Interviewer: The target is phosphoenolpyruvate--glycerone phosphotransferase from the Terrabacteria group.

Target sequence: MIGLAIISHSEKLAEGAAELTREMAQDVPVSFAGGTVDGRLGSSLEKIICAIESVYSDDGVIILFDLGSSVMTAEVAIENMEEYKRSKIHIVDAPLVEGAIVAAIEISSGKSIQEVLDTLKAYKLNKY

Starting binder: SLSAGEKERRHKILAPIFAGFVDRMQAFEAQGDFAEMRRVRDELLAEIRKNPESWRAFMKKRRAALQ

Predicted complex (target, then binder):
Amino acid sequence: MIGLAIISHSEKLAEGAAELTREMAQDVPVSFAGGTVDGRLGSSLEKIICAIESVYSDDGVIILFDLGSSVMTAEVAIENMEEYKRSKIHIVDAPLVEGAIVAAIEISSGKSIQEVLDTLKAYKLNKY
Amino acid sequence: SLSAGEKERRHKILAPIFAGFVDRMQAFEAQGDFAEMRRVRDELLAEIRKNPESWRAFMKKRRAALQ
Repeated sequence: MIGLAIISHSEKLAEGAAELTREMAQDVPVSFAGGTVDGRLGSSLEKIICAIESVYSDDGVIILFDLGSSVMTAEVAIENMEEYKRSKIHIVDAPLVEGAIVAAIEISSGKSIQEVLDTLKAYKLNKY
Repeated sequence: SLSAGEKERRHKILAPIFAGFVDRMQAFEAQGDFAEMRRVRDELLAEIRKNPESWRAFMKKRRAALQ
């Protein structure tokens, strides 16, 4: 099953978005990462890698983010993974909360990774 | 496979490099300097590409310490 990883500068925001998304599609693997290692606002490469790995399968992972600076750390996280995983991990420029809910519902309905990615393109925000 | 001494030497080399990238990224983000943040990202990507297995093992150890 396709997994969702929700990435934010704020751990509270990422967790809240994940909680809401899981409520809307309880069968979909959803993870989150936010804040520094010591819990301040920012990014943690360690947390982001953990979040991606926890939902990874051969069906792939969709990463949603709040701010363009979070995507830079997510890009490094993907590079730090085994090569065969990288092509299955997709960073998507869609609204964090609305995009996560739409993606989760589409995944729960059995849509392919490409179908979900195509749906999310309609929501693009150009955050970076 | 790497011996315990070789793993410790690898960690001693990578830890200060990673700390430098973390410090620079945080400083530029506080300034809102996204161009410099992208440069730090690209530098770290280049470092990882030089020895991807070493960086994966280093990050695995750091993730274990989150517990």

Designer: All structures and outcomes here come from computational prediction, not measurement.

Interviewer: What does R to W at binder position 41 do?

Designer: The arginine lies against target M72 and forms a salt bridge with target E75. With tryptophan, the design ranks far lower than the start, which remains the running best. No reliable pose emerges, so I can only infer that lost charge, added bulk or both are responsible.

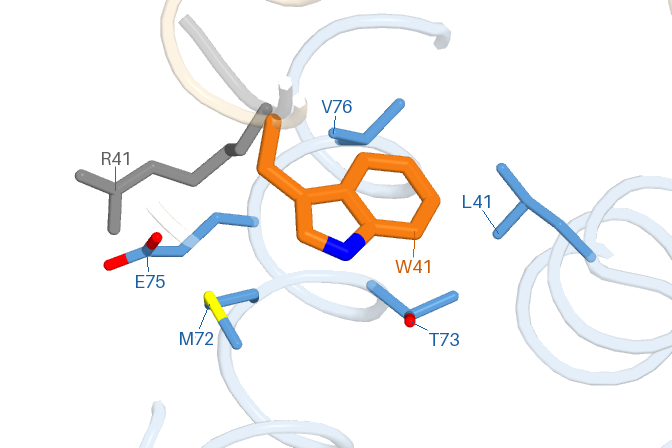
R to W at binder position 41, with the old side chain gray, the new one orange and target residues, including M72, E75 and V76, blue. Here and below, any dashes link polar atoms that lie close in one sampled model; a bond that most other predictions lack is treated as absent in the text.

Interviewer: What about L to R at position 44, R to I at 56 and R to M at 62 together?

Designer: Binder L44 touches target V76, binder R56 meets target N80, M81 and E82 near the like-charged R86, and binder R62 pairs with target E46. This is a much poorer predicted binder. Its placement is uncertain, and I can't apportion blame among the edits.

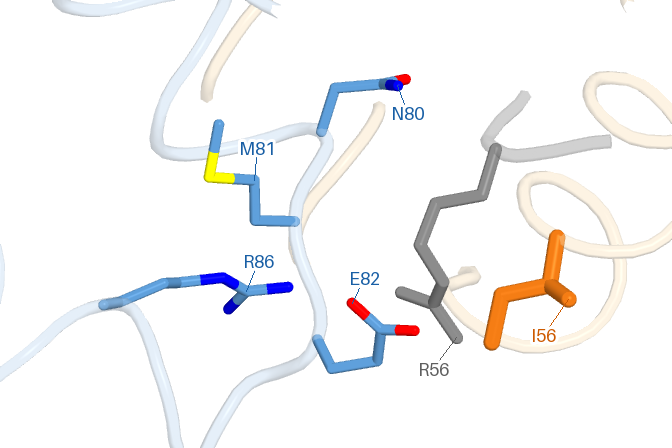
R to I at position 56, laid onto the earlier pose beside target N80, M81, E82 and R86.

Interviewer: And R to I at position 63?

Designer: That arginine, on the binder's third helix, rests against target E46, I49 and C50. The design is predicted to bind more tightly and becomes the running best. Isoleucine touches the same residues, and its compact, nonpolar side chain probably suits target I49 and C50 better than a long, charged one.

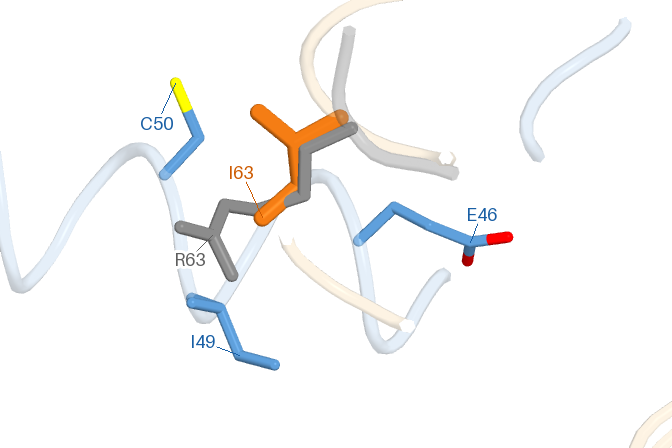
R to I at position 63, beside target E46, I49 and C50.

Interviewer: From there, how does M to V at position 37 fare?

Designer: The methionine reaches from the binder's second helix to target M72. Valine is computed to be strongly unfavorable. It still touches M72, so the contacts don't explain the drop. Perhaps a short, branched side chain fills the space poorly or suits the helix less well.

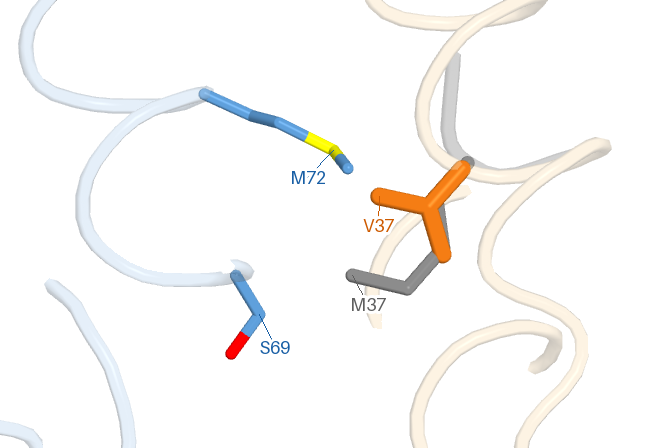
M to V at position 37, with target S69 and M72.

Interviewer: What happens with F to L at position 21?

Designer: This phenylalanine, in the binder's first helix, has no consistent contact with the target. The design ranks higher, and the edit is carried forward. Leucine makes no steady contact either, but binder M25 now meets target M72, T73 and V76, while binder F18 leaves target L45 and E46. The benefit may come from the helix settling differently.

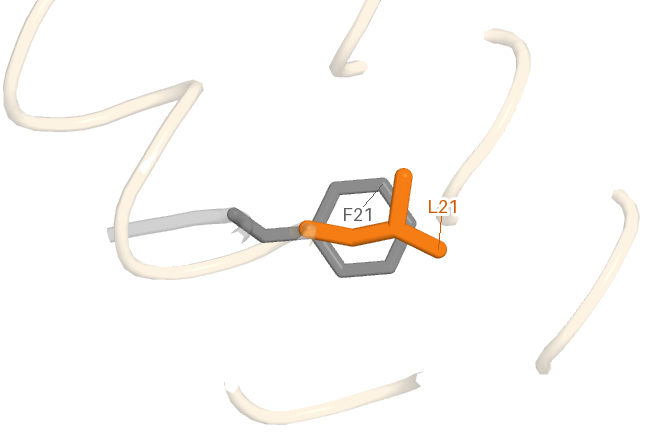
F to L at position 21, with no target residue near enough to draw.

Interviewer: How about R to Y at position 49?

Designer: The arginine, on the binder's second helix, forms a salt bridge with target E79. The tyrosine design is predicted to bind more weakly. Its ring finds no stable partner on the target, which suggests that the charge pair is useful.

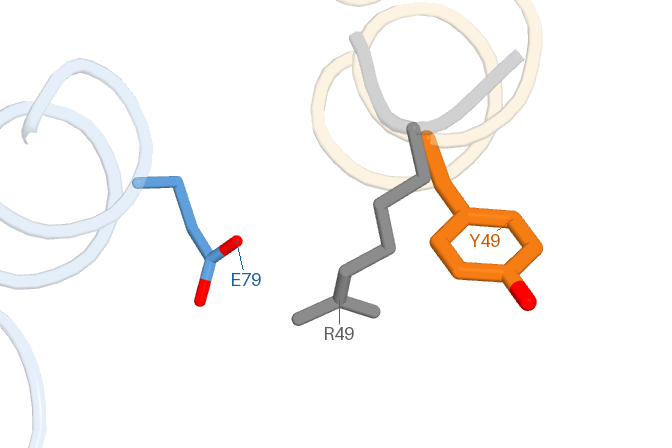
R to Y at position 49, near target E79.

Interviewer: What comes of I to Y at position 63?

Designer: Isoleucine covers target E46, I49 and C50. Tyrosine ranks far below it and keeps only the E46 contact, so the ring is probably too large for this patch. Farther away, binder E29 shifts from target S69 toward G42 and S43.

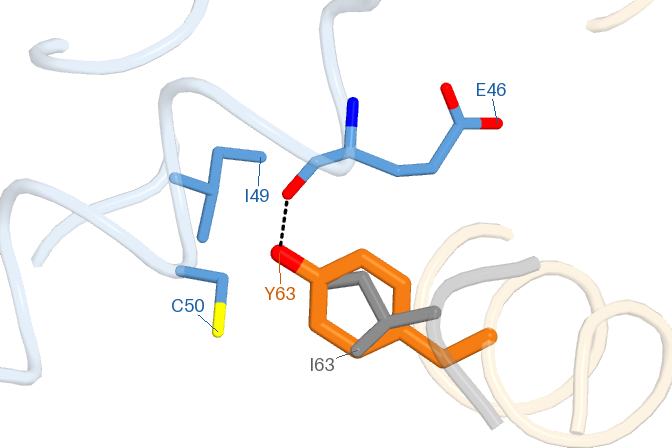
I to Y at position 63, with target E46, I49 and C50.

Interviewer: And E to M at position 29?

Designer: This glutamate, on the binder's first helix, hydrogen-bonds to target H9, S43 and S69. The edit yields a poorer predicted binder. Methionine touches the same residues without those bonds, which is the likely cost. Binder M25 also loses contact with target M72 and T73.

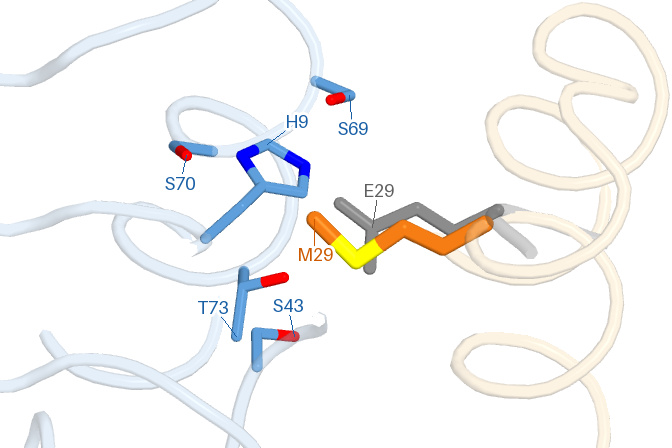
E to M at position 29, among target residues including H9, S43 and S69.

Interviewer: What does M to W at position 37 give?

Designer: In the running best, the methionine lies against target S69 and M72. With tryptophan, predicted binding is much weaker. Both contacts survive, but binder M25 comes away from target M72, T73 and V76. The large ring may disrupt the packing around it.

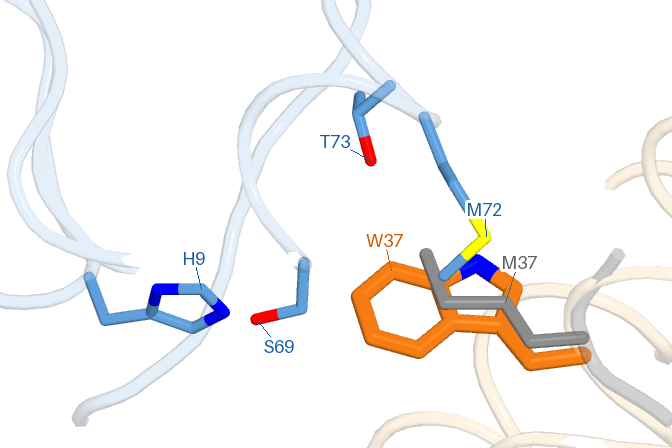
M to W at position 37, with target H9, S69, M72 and T73.

Interviewer: Suppose we combine F to V at position 34, I to E at 63 and L to A at 66?

Designer: Binder F34 touches target S69, binder I63 sits on its usual patch, and binder L66 meets target V37 and E46. The combination ranks lower. Valine only grazes target M72, alanine retains just E46, and the new glutamate lies near the likewise negative target E53. Reduced packing and repulsion could both contribute.

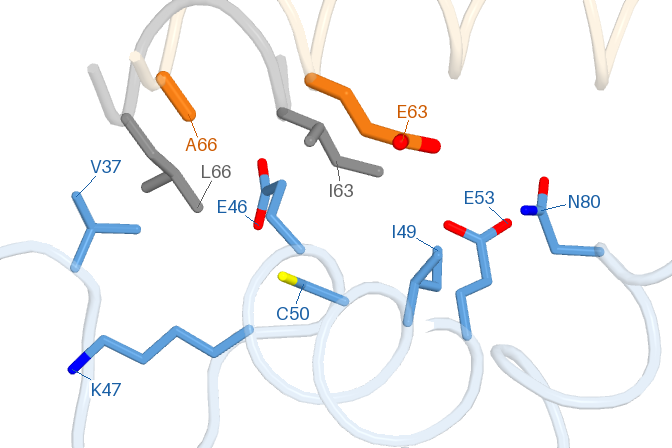
I to E at position 63 and L to A at 66, with target residues including V37, E46, I49, C50 and E53.

Interviewer: What about A to L at position 4, I to R at 13 and W to F at 55?

Designer: The first two make no regular target contact. Binder W55, on the third helix, touches target L45, V76 and N80, with a hydrogen bond to N80. This is a better predicted binder, so all three edits enter the running best. Phenylalanine keeps V76 and N80 without the bond, and positions 4 and 13 stay off the interface. Binder V22 gains target L45, and binder E29 trades target S69 for the backbone of S43. The smaller ring may fit more easily, but no design isolates its effect.

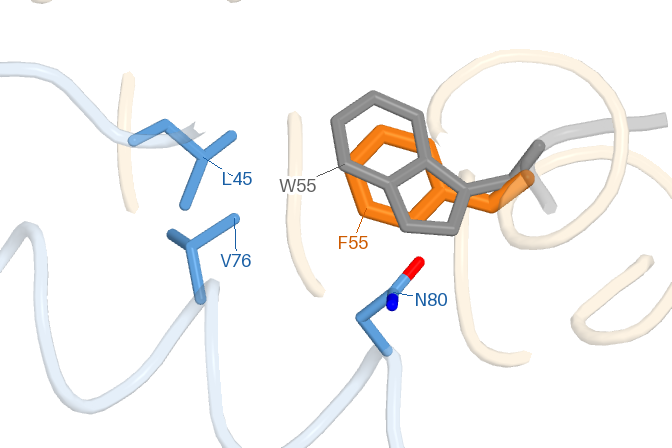
W to F at position 55, beside target L45, V76 and N80.

Interviewer: How does E to L at position 29 compare with that design?

Designer: The glutamate now hydrogen-bonds to target H9 and S43, including the serine's backbone. Leucine is computed to be highly unfavorable. It rests against target H9, G42 and S43, but its side chain cannot form those bonds. As with methionine, nonpolar contact seems a poor substitute here.

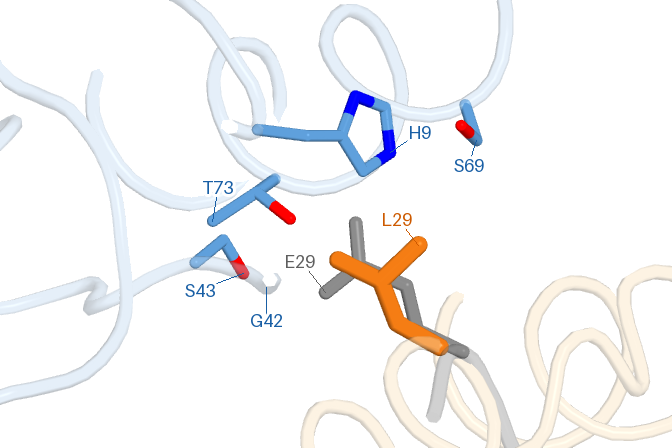
E to L at position 29, with target residues including H9, G42 and S43.

Interviewer: And R to K at position 41, L to A at 44 and I to A at 63?

Designer: Binder R41 meets target M72 and E75, binder L44 touches target V76, and binder I63 covers target E46, I49 and C50. The design is expected to bind more weakly. Lysine preserves the packing and salt bridge, whereas binder A44 loses V76 and binder A63 only brushes E46 and C50. The shortened side chains are the likelier cause, though the edits come together.

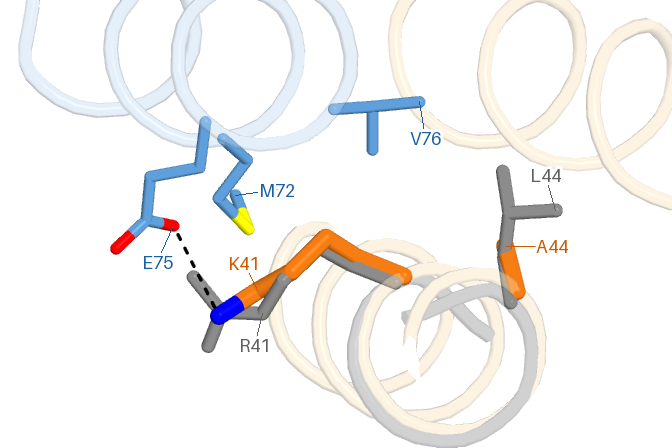
R to K at position 41 and L to A at 44, with target M72, E75 and V76.

Interviewer: What follows from L to F at position 45, R to K at 56 and I to R at 63?

Designer: Binder L45 lies on target V76 and E79, binder R56 on target N80 and E82, and binder I63 on the same patch as before. This design ranks below the running best. Yet phenylalanine adds contact with target E75, lysine forms a salt bridge with target E82, and arginine forms another with target E53. Those gains don't explain the result. Giving up isoleucine may, since it outranks arginine as a single edit.

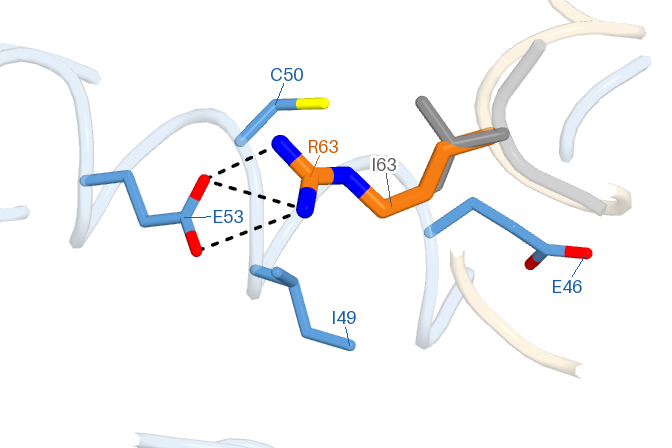
I to R at position 63, with target E46, I49, C50 and E53.

Interviewer: What does V to I at position 22 do?

Designer: The valine, on the binder's first helix, touches target L45. Predicted binding is about the same, so valine stays. Isoleucine keeps that contact, and its extra carbon apparently fits without adding much.

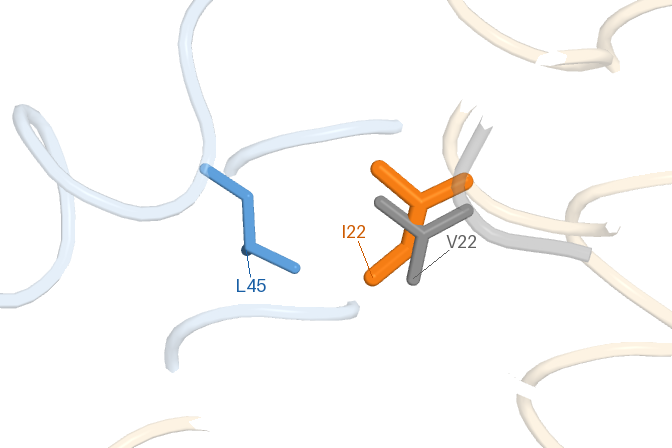
V to I at position 22, beside target L45.

Interviewer: How about R to K at position 10, H to N at 11 and R to K at 41?

Designer: Of these, only binder R41 consistently engages the target, at M72 and E75. The design ranks roughly level with the running best and is not carried forward. Binder K41 keeps both partners, including the salt bridge, which suggests that either flexible, positive side chain can serve.

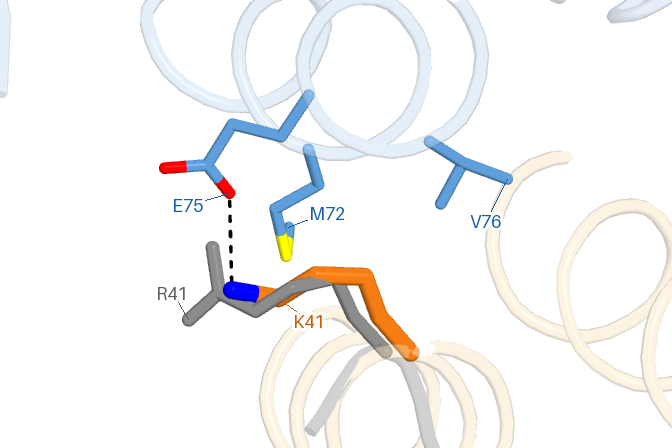
R to K at position 41, with target M72, E75 and V76.

Interviewer: And R to K at position 39?

Designer: This arginine is on the binder's second helix, without a lasting target contact. The edit is computed to be about neutral and is not kept. Lysine also stays clear of the target and has the same charge, so presumably little is disturbed.

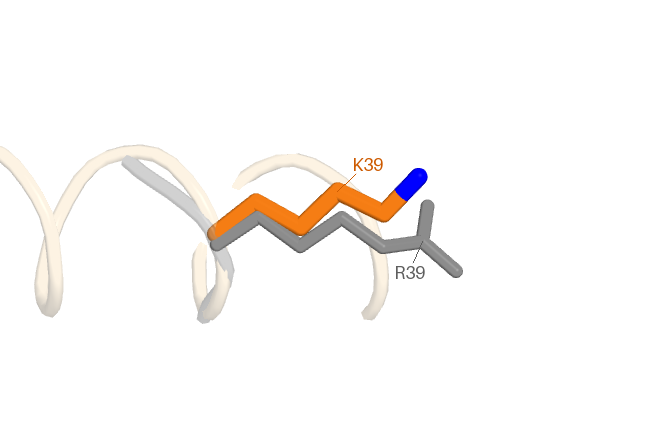
R to K at position 39, with no target residue close enough to show.

Interviewer: What about R to K at position 38?

Designer: That arginine leans on target M72. The ranking is essentially unchanged, and the running best stands. Lysine touches M72 too, probably because its long carbon chain can do the same job.

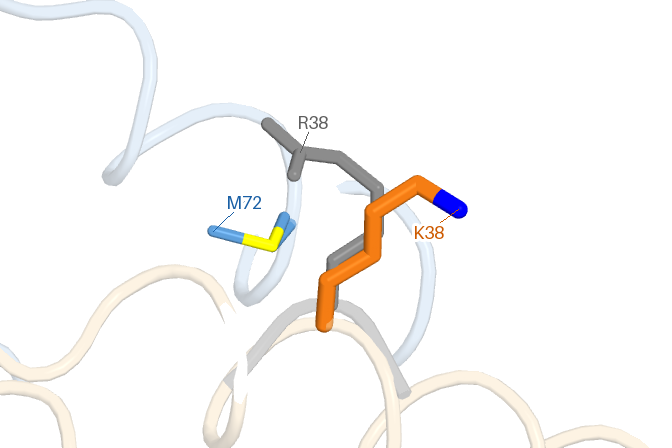
R to K at position 38, beside target M72.

Interviewer: Which design is best overall?

Designer: The one with A to L at position 4, I to R at 13, F to L at 21, W to F at 55 and R to I at 63. It ranks far above the start, and its interface is predicted with confidence.

Its sequence: SLSLGEKERRHKRLAPIFAGLVDRMQAFEAQGDFAEMRRVRDELLAEIRKNPESFRAFMKKRIAALQ

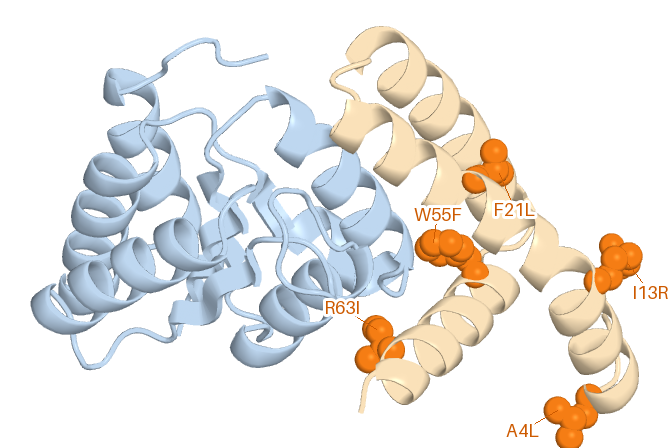
The whole final complex, with the target pale blue, the binder pale orange and side chains that differ from the start as orange spheres.

Interviewer: So what does this target want from a binder?

Designer: The predictions favor nonpolar side chains of well-matched size alongside specific polar partners. The clearest preferences are isoleucine at binder position 63 against target I49 and C50, methionine at 37 against target M72, and glutamate at 29 for hydrogen bonds to target H9 and S43. They also favor positive charge facing the target's glutamates: arginine or lysine at binder 41 for E75, and arginine at binder 49 for E79.

Leucine at binder 21 appears to help indirectly. Binder F34, L44, L45, F55, M59 and L66 supply further packing, and binder R62 pairs with target E46, though their individual contributions are not isolated. Binder positions 22, 38 and 39 tolerate conservative edits.

The predictions disfavor large aromatic rings at binder 37, 41 and 63, valine at 37, tyrosine at 49 and nonpolar replacements at 29. Combined edits also suggest avoiding shortened packing residues and a negative charge near target E53.